The binder covered a surface formed by two helical stretches and the neighbouring loops of a MobA-like protein from Catenovulum. Small side chains such as alanine, serine and cysteine lay there among aromatic, polar and charged ones. The binder was a 122-residue nanobody (VHH) that reached this surface with all three CDR loops.

Target sequence: MKIAAVIMAAGQSSRFKDCKHLAQIGESCLLRLVYKSLQQTNIDDIYIITGHWHQQISQYFAQHTNQHINILYNPNWQAGIGNSIAFAVSKLTDKYNAILITLADQVAITGAEYQQLLDTFTNQQADISCAQYNHTKGVPAIFRHTTFAELCKLAGDKGAKKLLNSRQFNSVTCTLDSAAIDIDTQQQLRQYLAHKMG

Starting nanobody: QVQLVESGGGSAQPGGSLRLSCAVSGSIDRVLVAGWFRQAPGKQRELVARIIGKDSFTNYADSVKGRFTISRDNGWNTVYLQSNSLKPEDSAVYYCNVVALPRGLPNAAEYWGQGTQVTVSS

In silico complex, binder last:
């Protein structure tokens, strides 16, 4: 079983007024913290899907690490997150049995919590293993190759939510309350850091 | 552009076999997923079999497991459905389906053939 993680970082982040994914936290940024949390797992490979801020994200990692970082630019990022997921999956279908999808701003999710999601997936025969929080299903979620045809057809502003609720696929949930933490503004980021660091 | 042409349909007796073929042509960078769907009169189209990626992961509908085998050539130019131990319930129009990256475009698209009739006598 070979599993890739895909960090969705293609959006414009207009409410943040800058590239939210590169918002600074100590000597790091939101996107790098998510990347580091995934690195603490047994995931096989990690990909970053870029769009609006592609050049800035690429330059950031070139300046802050000597490691090769898999960055995939989606030129159609304006068509929405569904399009960006479809783009990412279409590039990876030949290489992986499953794909973990997560967001660039989900910094509250720890490496141990990502590993818990991976363990739930590998111990089950389900098509999808997804986070559950606040009585809602969402990302991060792991999609088995049985779902790739439908993922490749995603479009618009809806993410994989349609598949998470579909009767076509068997799904299991993993409770991850940290996935509910939403960081859309600089103030929310400061409040989050003050609470966790504090 | 991308065209799918099915062949190999026809009539069979119960217990017989048919081999369906789907010729895939056009300006394609890479085929991601290929499959066969079927639709009987008055029923919804249903998945029969699917083959995914170069490692050829396969999925089958429960109603055809052990009787039908999906395969492809190395270049994805032809996708096959070997249909053994046919039953009257297998009578339907069979459609080839491909999800592929068209040459020069960043996103995959879905393509359908026009269908080939399979009729198994009752």
């Amino acid at each position: 079983m070979k599993i890739a993680a895909v960090i969705m970082a293609a959006g414009q982040s207009s409410r943040f007024k800058d590239c939210k994914h590169l918002a600074q936290i100590g000597e790091s940024c939101l996107l790098r913290l998510v990347y580091k949390s995934l690195q603490q797992t047994n995931i096989d490979d990690i990909y970053i899907i870029t769009g609006h801020w592609h050049q800035q994200i690429s330059q950031y990692f070139a300046q802050h690490t000597n490691q090769h970082i898999n960055i995939l630019y989606n030129p159609n990022w304006q068509a929405g997150i569904g399009n960006s997921i479809a783009f990412a999956v279409s590039k990876l279908t030949d290489k992986y049995n499953a794909i973990l999808i997560t967001l660039a701003d989900q910094v509250a999710i720890t490496g141990a919590e990502y590993q818990q999601l991976l363990d739930t997936f590998t111990n089950q025969q389900a098509d999808i293993s997804c986070a559950q929080y606040n009585h809602t299903k969402g990302v991060p979620a792991i999609f088995r190759h049985t779902t790739f045809a439908e993922l490749c057809k995603l479009a618009g502003d809806k993410g994989a939510k349609k598949l998470l609720n579909s009767r076509q696929f068997n799904s299991v949930t993993c409770t991850l309350d940290s996935a509910a933490i939403d960081i859309d503004t600089q103030q929310q980021l400061r409040q989050y850091l003050a609470h966790k660091m504090g | 552009q991308v065209q799918l042409v099915e062949s190999g349909g026809g009539s069979a007796q119960p217990g017989g076999s048919l081999r369906l073929s789907c010729a895939v042509s056009g300006s394609i960078d890479r085929v991601l997923v290929a499959g066969w769907f079927r639709q009987a009169p008055g029923k919804q189209r249903e998945l029969v079999a699917r083959i995914i990626g170069k490692d050829s992961f396969t999925n089958y509908a429960d109603s055809v497991k052990g009787r039908f085998t999906i395969s492809r050539d190395n270049g994805w130019n032809t996708v096959y459905l070997q249909s053994n131990s046919l039953k009257p319930e297998d009578s339907a129009v069979y459609y080839c389906n491909v999800v592929a990256l068209p040459r020069g475009l960043p996103n995959a698209a879905e393509y359908w053939g026009q269908g080939t009739q399979v009729t198994v006598s009752s």

Every structure and outcome here reflects how a predictive model saw the interface, and none was measured in a lab. Numbering runs sequentially along each chain and follows no antibody scheme. Each candidate was made from the baseline, the best design up to that point, and all mutations were in the nanobody.

The first candidate combined F57L and N59V in CDR2 with L101F in CDR3. Phe57 had packed against target Asn97 and His145, while Asn59 and Leu101 only grazed target Thr146 and Ser90, respectively. The three changes seemed to hurt predicted binding badly. The model could not place this variant reliably. Losing the ring at 57 or adding bulk at 101 may have been responsible, but the effects could not be separated.

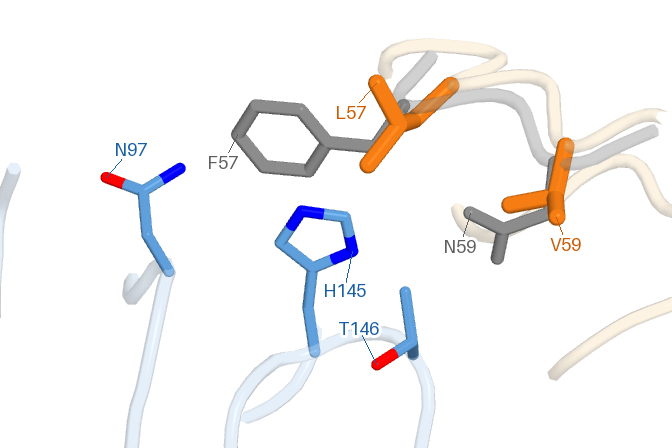
F57L and N59V near target Asn97, His145 and Thr146, with old side chains in gray, new ones in orange and target residues in blue. These views use one predicted model apiece and draw its polar contacts as dashes; the discussion ignores those that don't recur across predictions.

V33Y replaced a CDR1 valine that rested on target Ala149. Grafting it onto the baseline greatly loosened the modelled grip, and no dependable binding pose emerged. A valine lying against a helix alanine suggests a close fit, probably with too little room for a tyrosine ring.

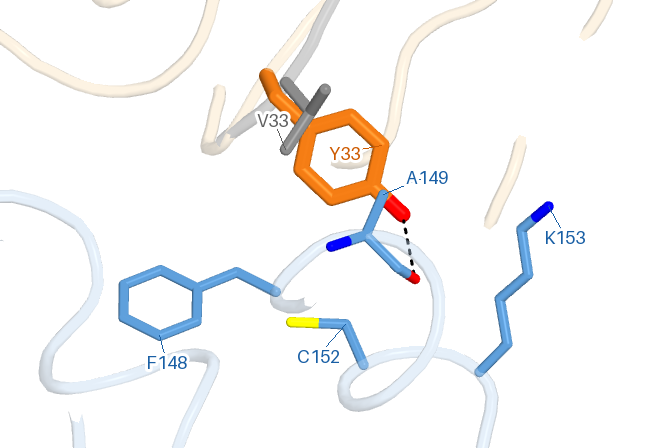
V33Y with target Phe148, Ala149, Cys152 and Lys153.

A108F changed a CDR3 alanine that lightly brushed target Cys152. All told, the variant was predicted to bind far more weakly. Its position on the target was uncertain, and the likeliest explanation was that the gap beside the alanine was much smaller than a phenyl ring.

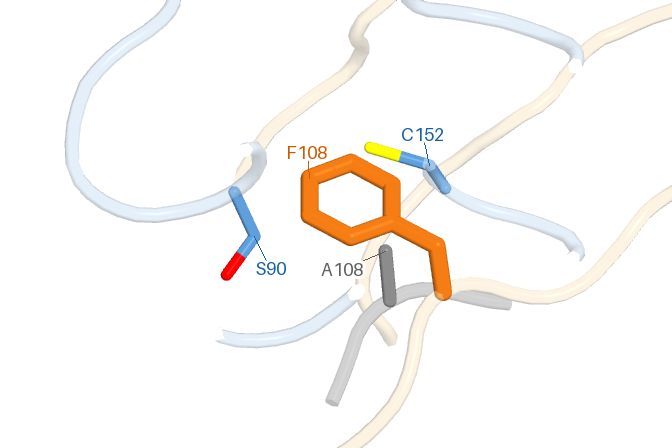
A108F beside target Ser90 and Cys152.

L32F, I52V and N107G touched one residue in each CDR. Leu32 had packed on target Ser90, Ile52 had skimmed target His145, Thr146 and Phe148, and Asn107 had hydrogen-bonded to target Asn76 and Asn83. The set seemed to do serious harm to predicted binding, leaving no trustworthy pose. Glycine cannot make those side-chain hydrogen bonds, which offered one plausible cause, though the other mutations may have contributed.

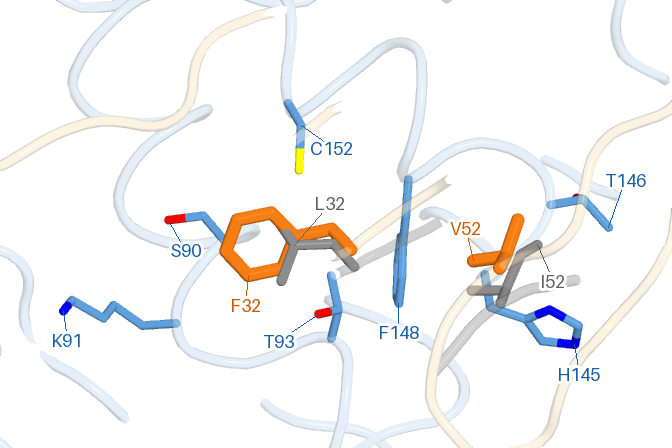
L32F and I52V among target Ser90, Lys91, Thr93, His145, Thr146, Phe148 and Cys152.

N59G removed the CDR2 side chain that just reached target Thr146. Putting it into the baseline loosened the predicted grip, and the model settled on no clear placement. So faint a contact did not explain the loss well, and glycine may instead have made this part of the nanobody too flexible.

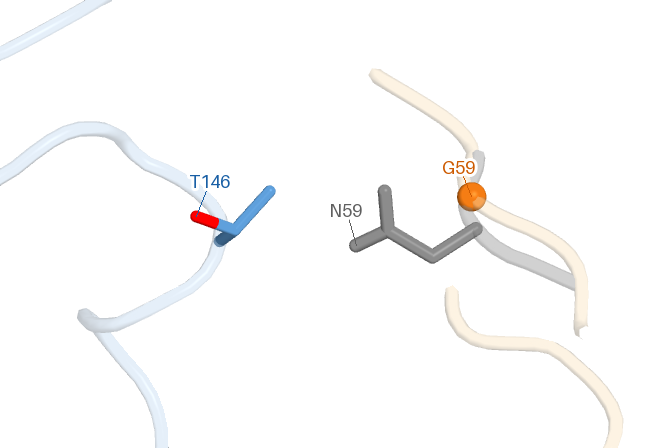
N59G next to target Thr146.

D55R reversed the charge of a CDR2 residue that had no lasting contact with the target. Overall, the variant was predicted to bind more strongly, and it became the baseline. Arg55 hydrogen-bonded to the backbone of target Lys95 and to target Asn97. Elsewhere, binder Ile52 settled against target Phe148, while binder Arg30 stopped packing on target Asp94. Arginine's length and hydrogen-bond donors probably let it reach the loop, and removing a negative charge near Asp94 may also have helped.

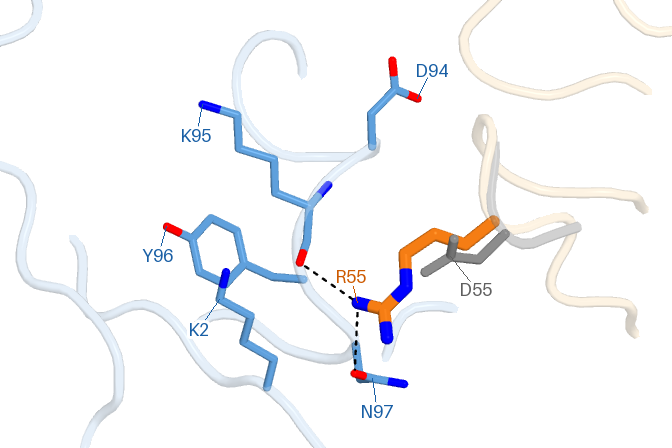
D55R with target Lys2, Asp94, Lys95, Tyr96 and Asn97.

A108W returned to the alanine at the edge of target Cys152. The change appeared to damage predicted binding severely, and no reliable complex was obtained. Like phenylalanine, tryptophan was probably too large for the space between the target helices.

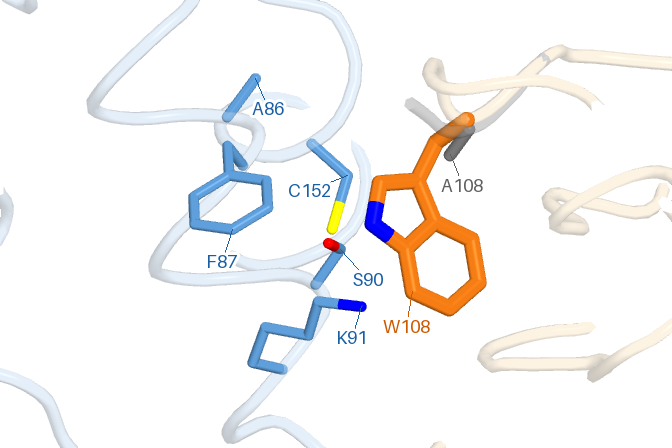
A108W, laid onto the earlier design's pose, with target Ala86, Phe87, Ser90, Lys91 and Cys152.

L32A, F57P and N107L came next. The original residues had supplied, in order, packing on target Ser90, packing on target Asn97 and His145, and hydrogen bonds to target Asn76 and Asn83. Adding the three to the baseline sharply weakened its computed hold, and the pose was left unresolved. Each mutation took away chemistry that an existing contact used, so any or all could have been to blame.

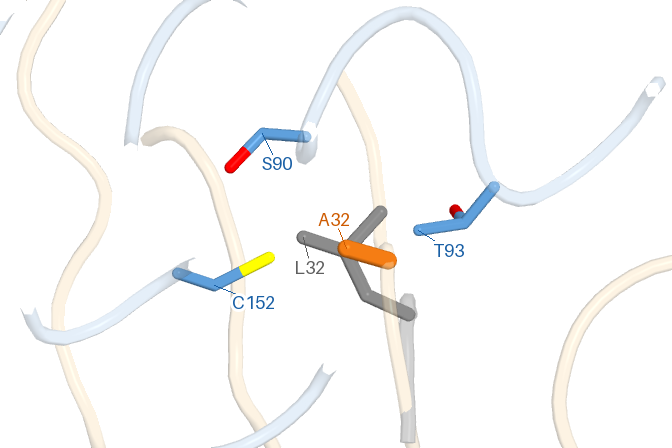
L32A near target Ser90, Thr93 and Cys152.

Another candidate joined L32F and V33L with K54D. Leu32 and Val33 had sat on target Ser90 and Ala149, and Lys54 in CDR2 had packed on target Asp94 and hydrogen-bonded to it through its backbone. In sum, the variant was expected to bind much more weakly. With no credible pose to inspect, crowding in CDR1 and repulsion between the new aspartate and Asp94 both remained possible causes.

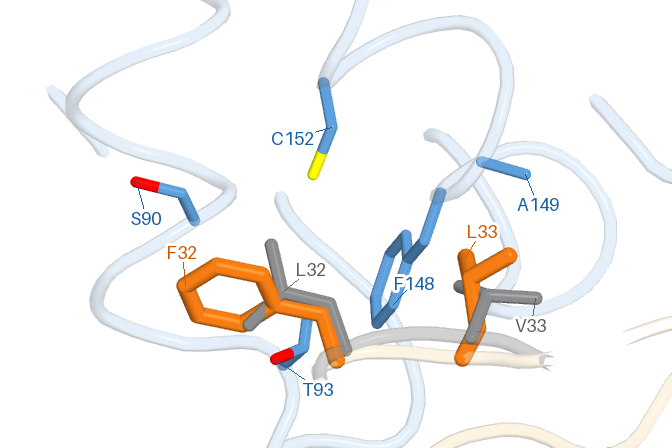
L32F and V33L, laid onto the earlier design's pose, with target Ser90, Thr93, Phe148, Ala149 and Cys152.

A108P put proline in place of the alanine that grazed target Cys152. The change seemed to help predicted binding and was carried forward. Pro108 packed on target Ala86, Ser90 and Cys152, bridging both helical stretches. Binder Leu101 gained packing on Ser90 and binder Asn107 a hydrogen bond to the backbone of target Asn83, although binder Ile52 lost its packing on target Phe148. The compact ring apparently filled a hollow too small for aromatics, and it may also have stiffened CDR3.

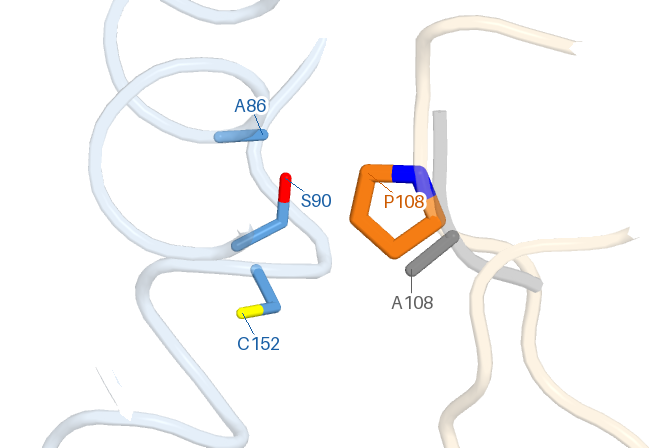
A108P with target Ala86, Ser90 and Cys152.

K54D, R55G and P108A were then applied together. Lys54 had contacted target Asp94, Arg55 had bonded to target Lys95 and Asn97, and Pro108 had lain on target Ala86, Ser90 and Cys152. Grafting them onto the baseline loosened the predicted grip considerably. Asp54 sat close to the like charge of Asp94, Gly55 made no stable contact, and Ala108 merely brushed Cys152. Binder Phe57 picked up target Tyr96, but binder Arg50, Leu101 and Pro106 lost packing on target Ala149, Ser90 and Phe87, respectively. The decline probably reflected several of these losses at once.

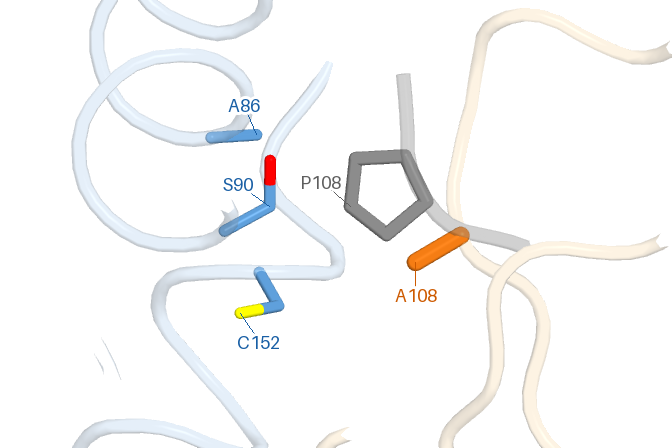
P108A with target Ala86, Ser90 and Cys152.

R55N was combined with L101I and L105R in CDR3. Arg55 had held target Lys95 and Asn97, Leu101 had packed on target Ser90, and Leu105 had no consistent partner. All told, the variant was predicted to bind more weakly. Ile101 kept the Ser90 contact and Arg105 found none, while Asn55 only skimmed target Asp94. The missing hydrogen bonds at 55 were the most visible cause, though this candidate did not isolate them.

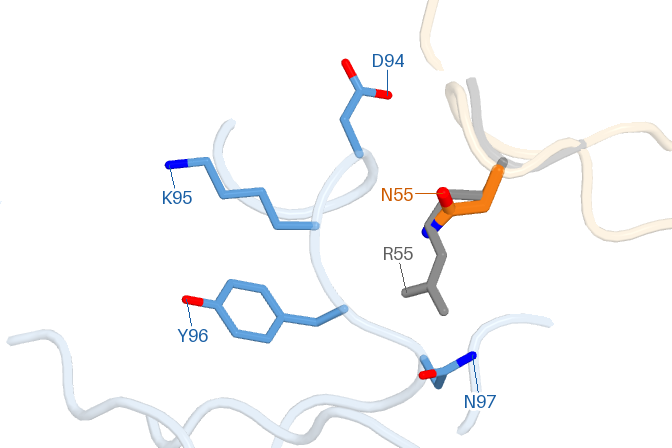
R55N beside target Asp94, Lys95, Tyr96 and Asn97.

R55S altered only the arginine bonded to target Lys95 and Asn97. The change seemed to hurt predicted binding. Ser55 made just glancing contact with target Thr93 and Asp94, and new packing of binder Asn59 on target Thr146 did not compensate. Since serine is uncharged, the result suggested that arginine contributed something of its own beyond removing the original aspartate.

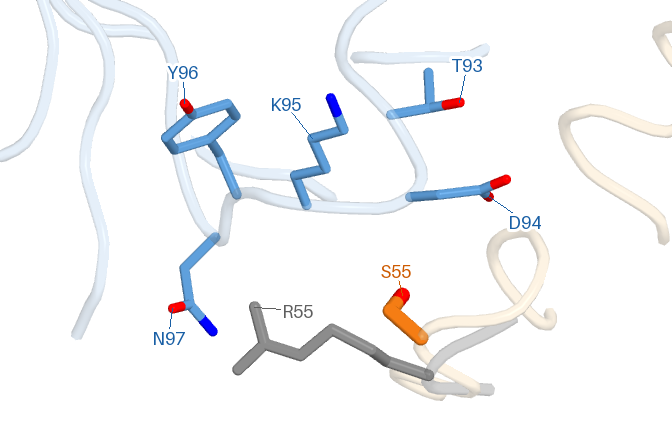
R55S with the target loop residues Thr93, Asp94, Lys95, Tyr96 and Asn97.

V99I added one carbon to a CDR3 valine that barely reached target Cys152. Grafting it onto the baseline improved the modelled grip, and it was kept. Ile99 packed on target Ala149 and Lys153, while binder Ile52 and Asn59 gained packing on target Phe148 and Thr146. The extra carbon likely closed a small gap against the helix while preserving valine's branched shape.

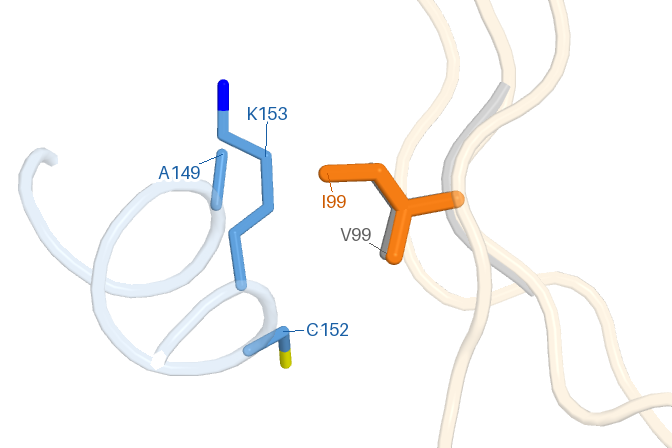
V99I with target Ala149, Cys152 and Lys153.

V33I and I52V were tried with R103D in CDR3. Val33 had packed on target Ala149 and Ile52 on target Phe148, whereas Arg103 had no steady contact. Taken together, the variant was predicted to bind more strongly and became the baseline. Ile33 covered both Phe148 and Ala149, Val52 only grazed target His145 and Phe148, and Asp103 remained free of the target. Binder Ile99 also gained packing on target Cys152. Position 33 seemed to take over the Phe148 contact from position 52, but no single mutation could be credited.

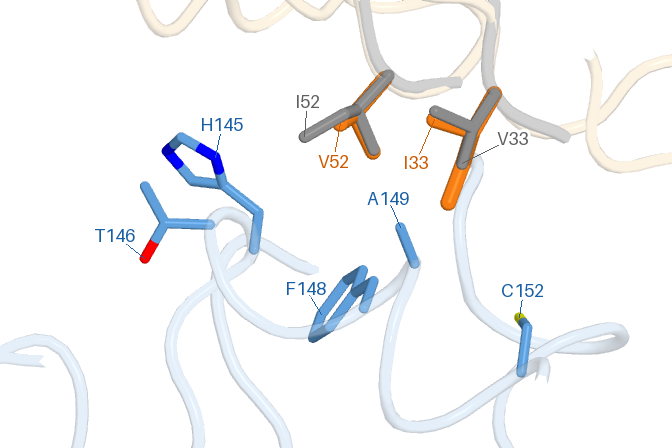
V33I and I52V with target His145, Thr146, Phe148, Ala149 and Cys152.

That candidate was the best overall, carrying V33I, I52V, D55R, V99I, R103D and A108P. It was predicted to bind far better than the starting nanobody, and its interface was modelled with confidence.

Final nanobody: QVQLVESGGGSAQPGGSLRLSCAVSGSIDRVLIAGWFRQAPGKQRELVARIVGKRSFTNYADSVKGRFTISRDNGWNTVYLQSNSLKPEDSAVYYCNVIALPDGLPNPAEYWGQGTQVTVSS

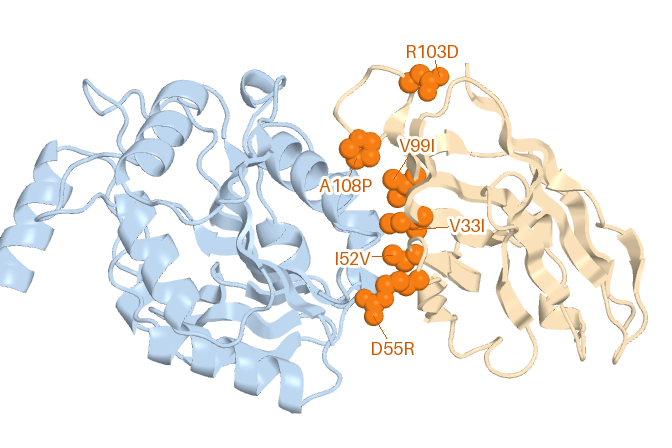
The final complex, with the target in pale blue, the binder in pale orange and side chains that differ from the start as orange spheres.

The predictions favored close packing by modestly sized nonpolar side chains on the target's helices. Binder Ile33 and Ile99 covered target Phe148, Ala149, Cys152 and Lys153, Pro108 fitted among target Ala86, Ser90 and Cys152, and Leu32 and Leu101 rested on Ser90. Binder Phe57 lay against target Asn97 and His145, and Pro106 against target Pro75, Asn76 and Phe87.

Around that core, they favored a long hydrogen-bond donor at binder position 55, where arginine reached the target's Lys95 backbone and Asn97. The best design also kept Lys54 against target Asp94, Asn107 bonded to target Asn76 and Asn83, and salt bridges from Arg50 and Glu110 to target Glu150 and Lys153, though none of these binder residues was mutated alone. The predictions argued against aromatic rings at binder positions 33 and 108, short side chains at 55 and glycine at 59. Less directly, they also disfavored an acidic residue at 54, facing target Asp94.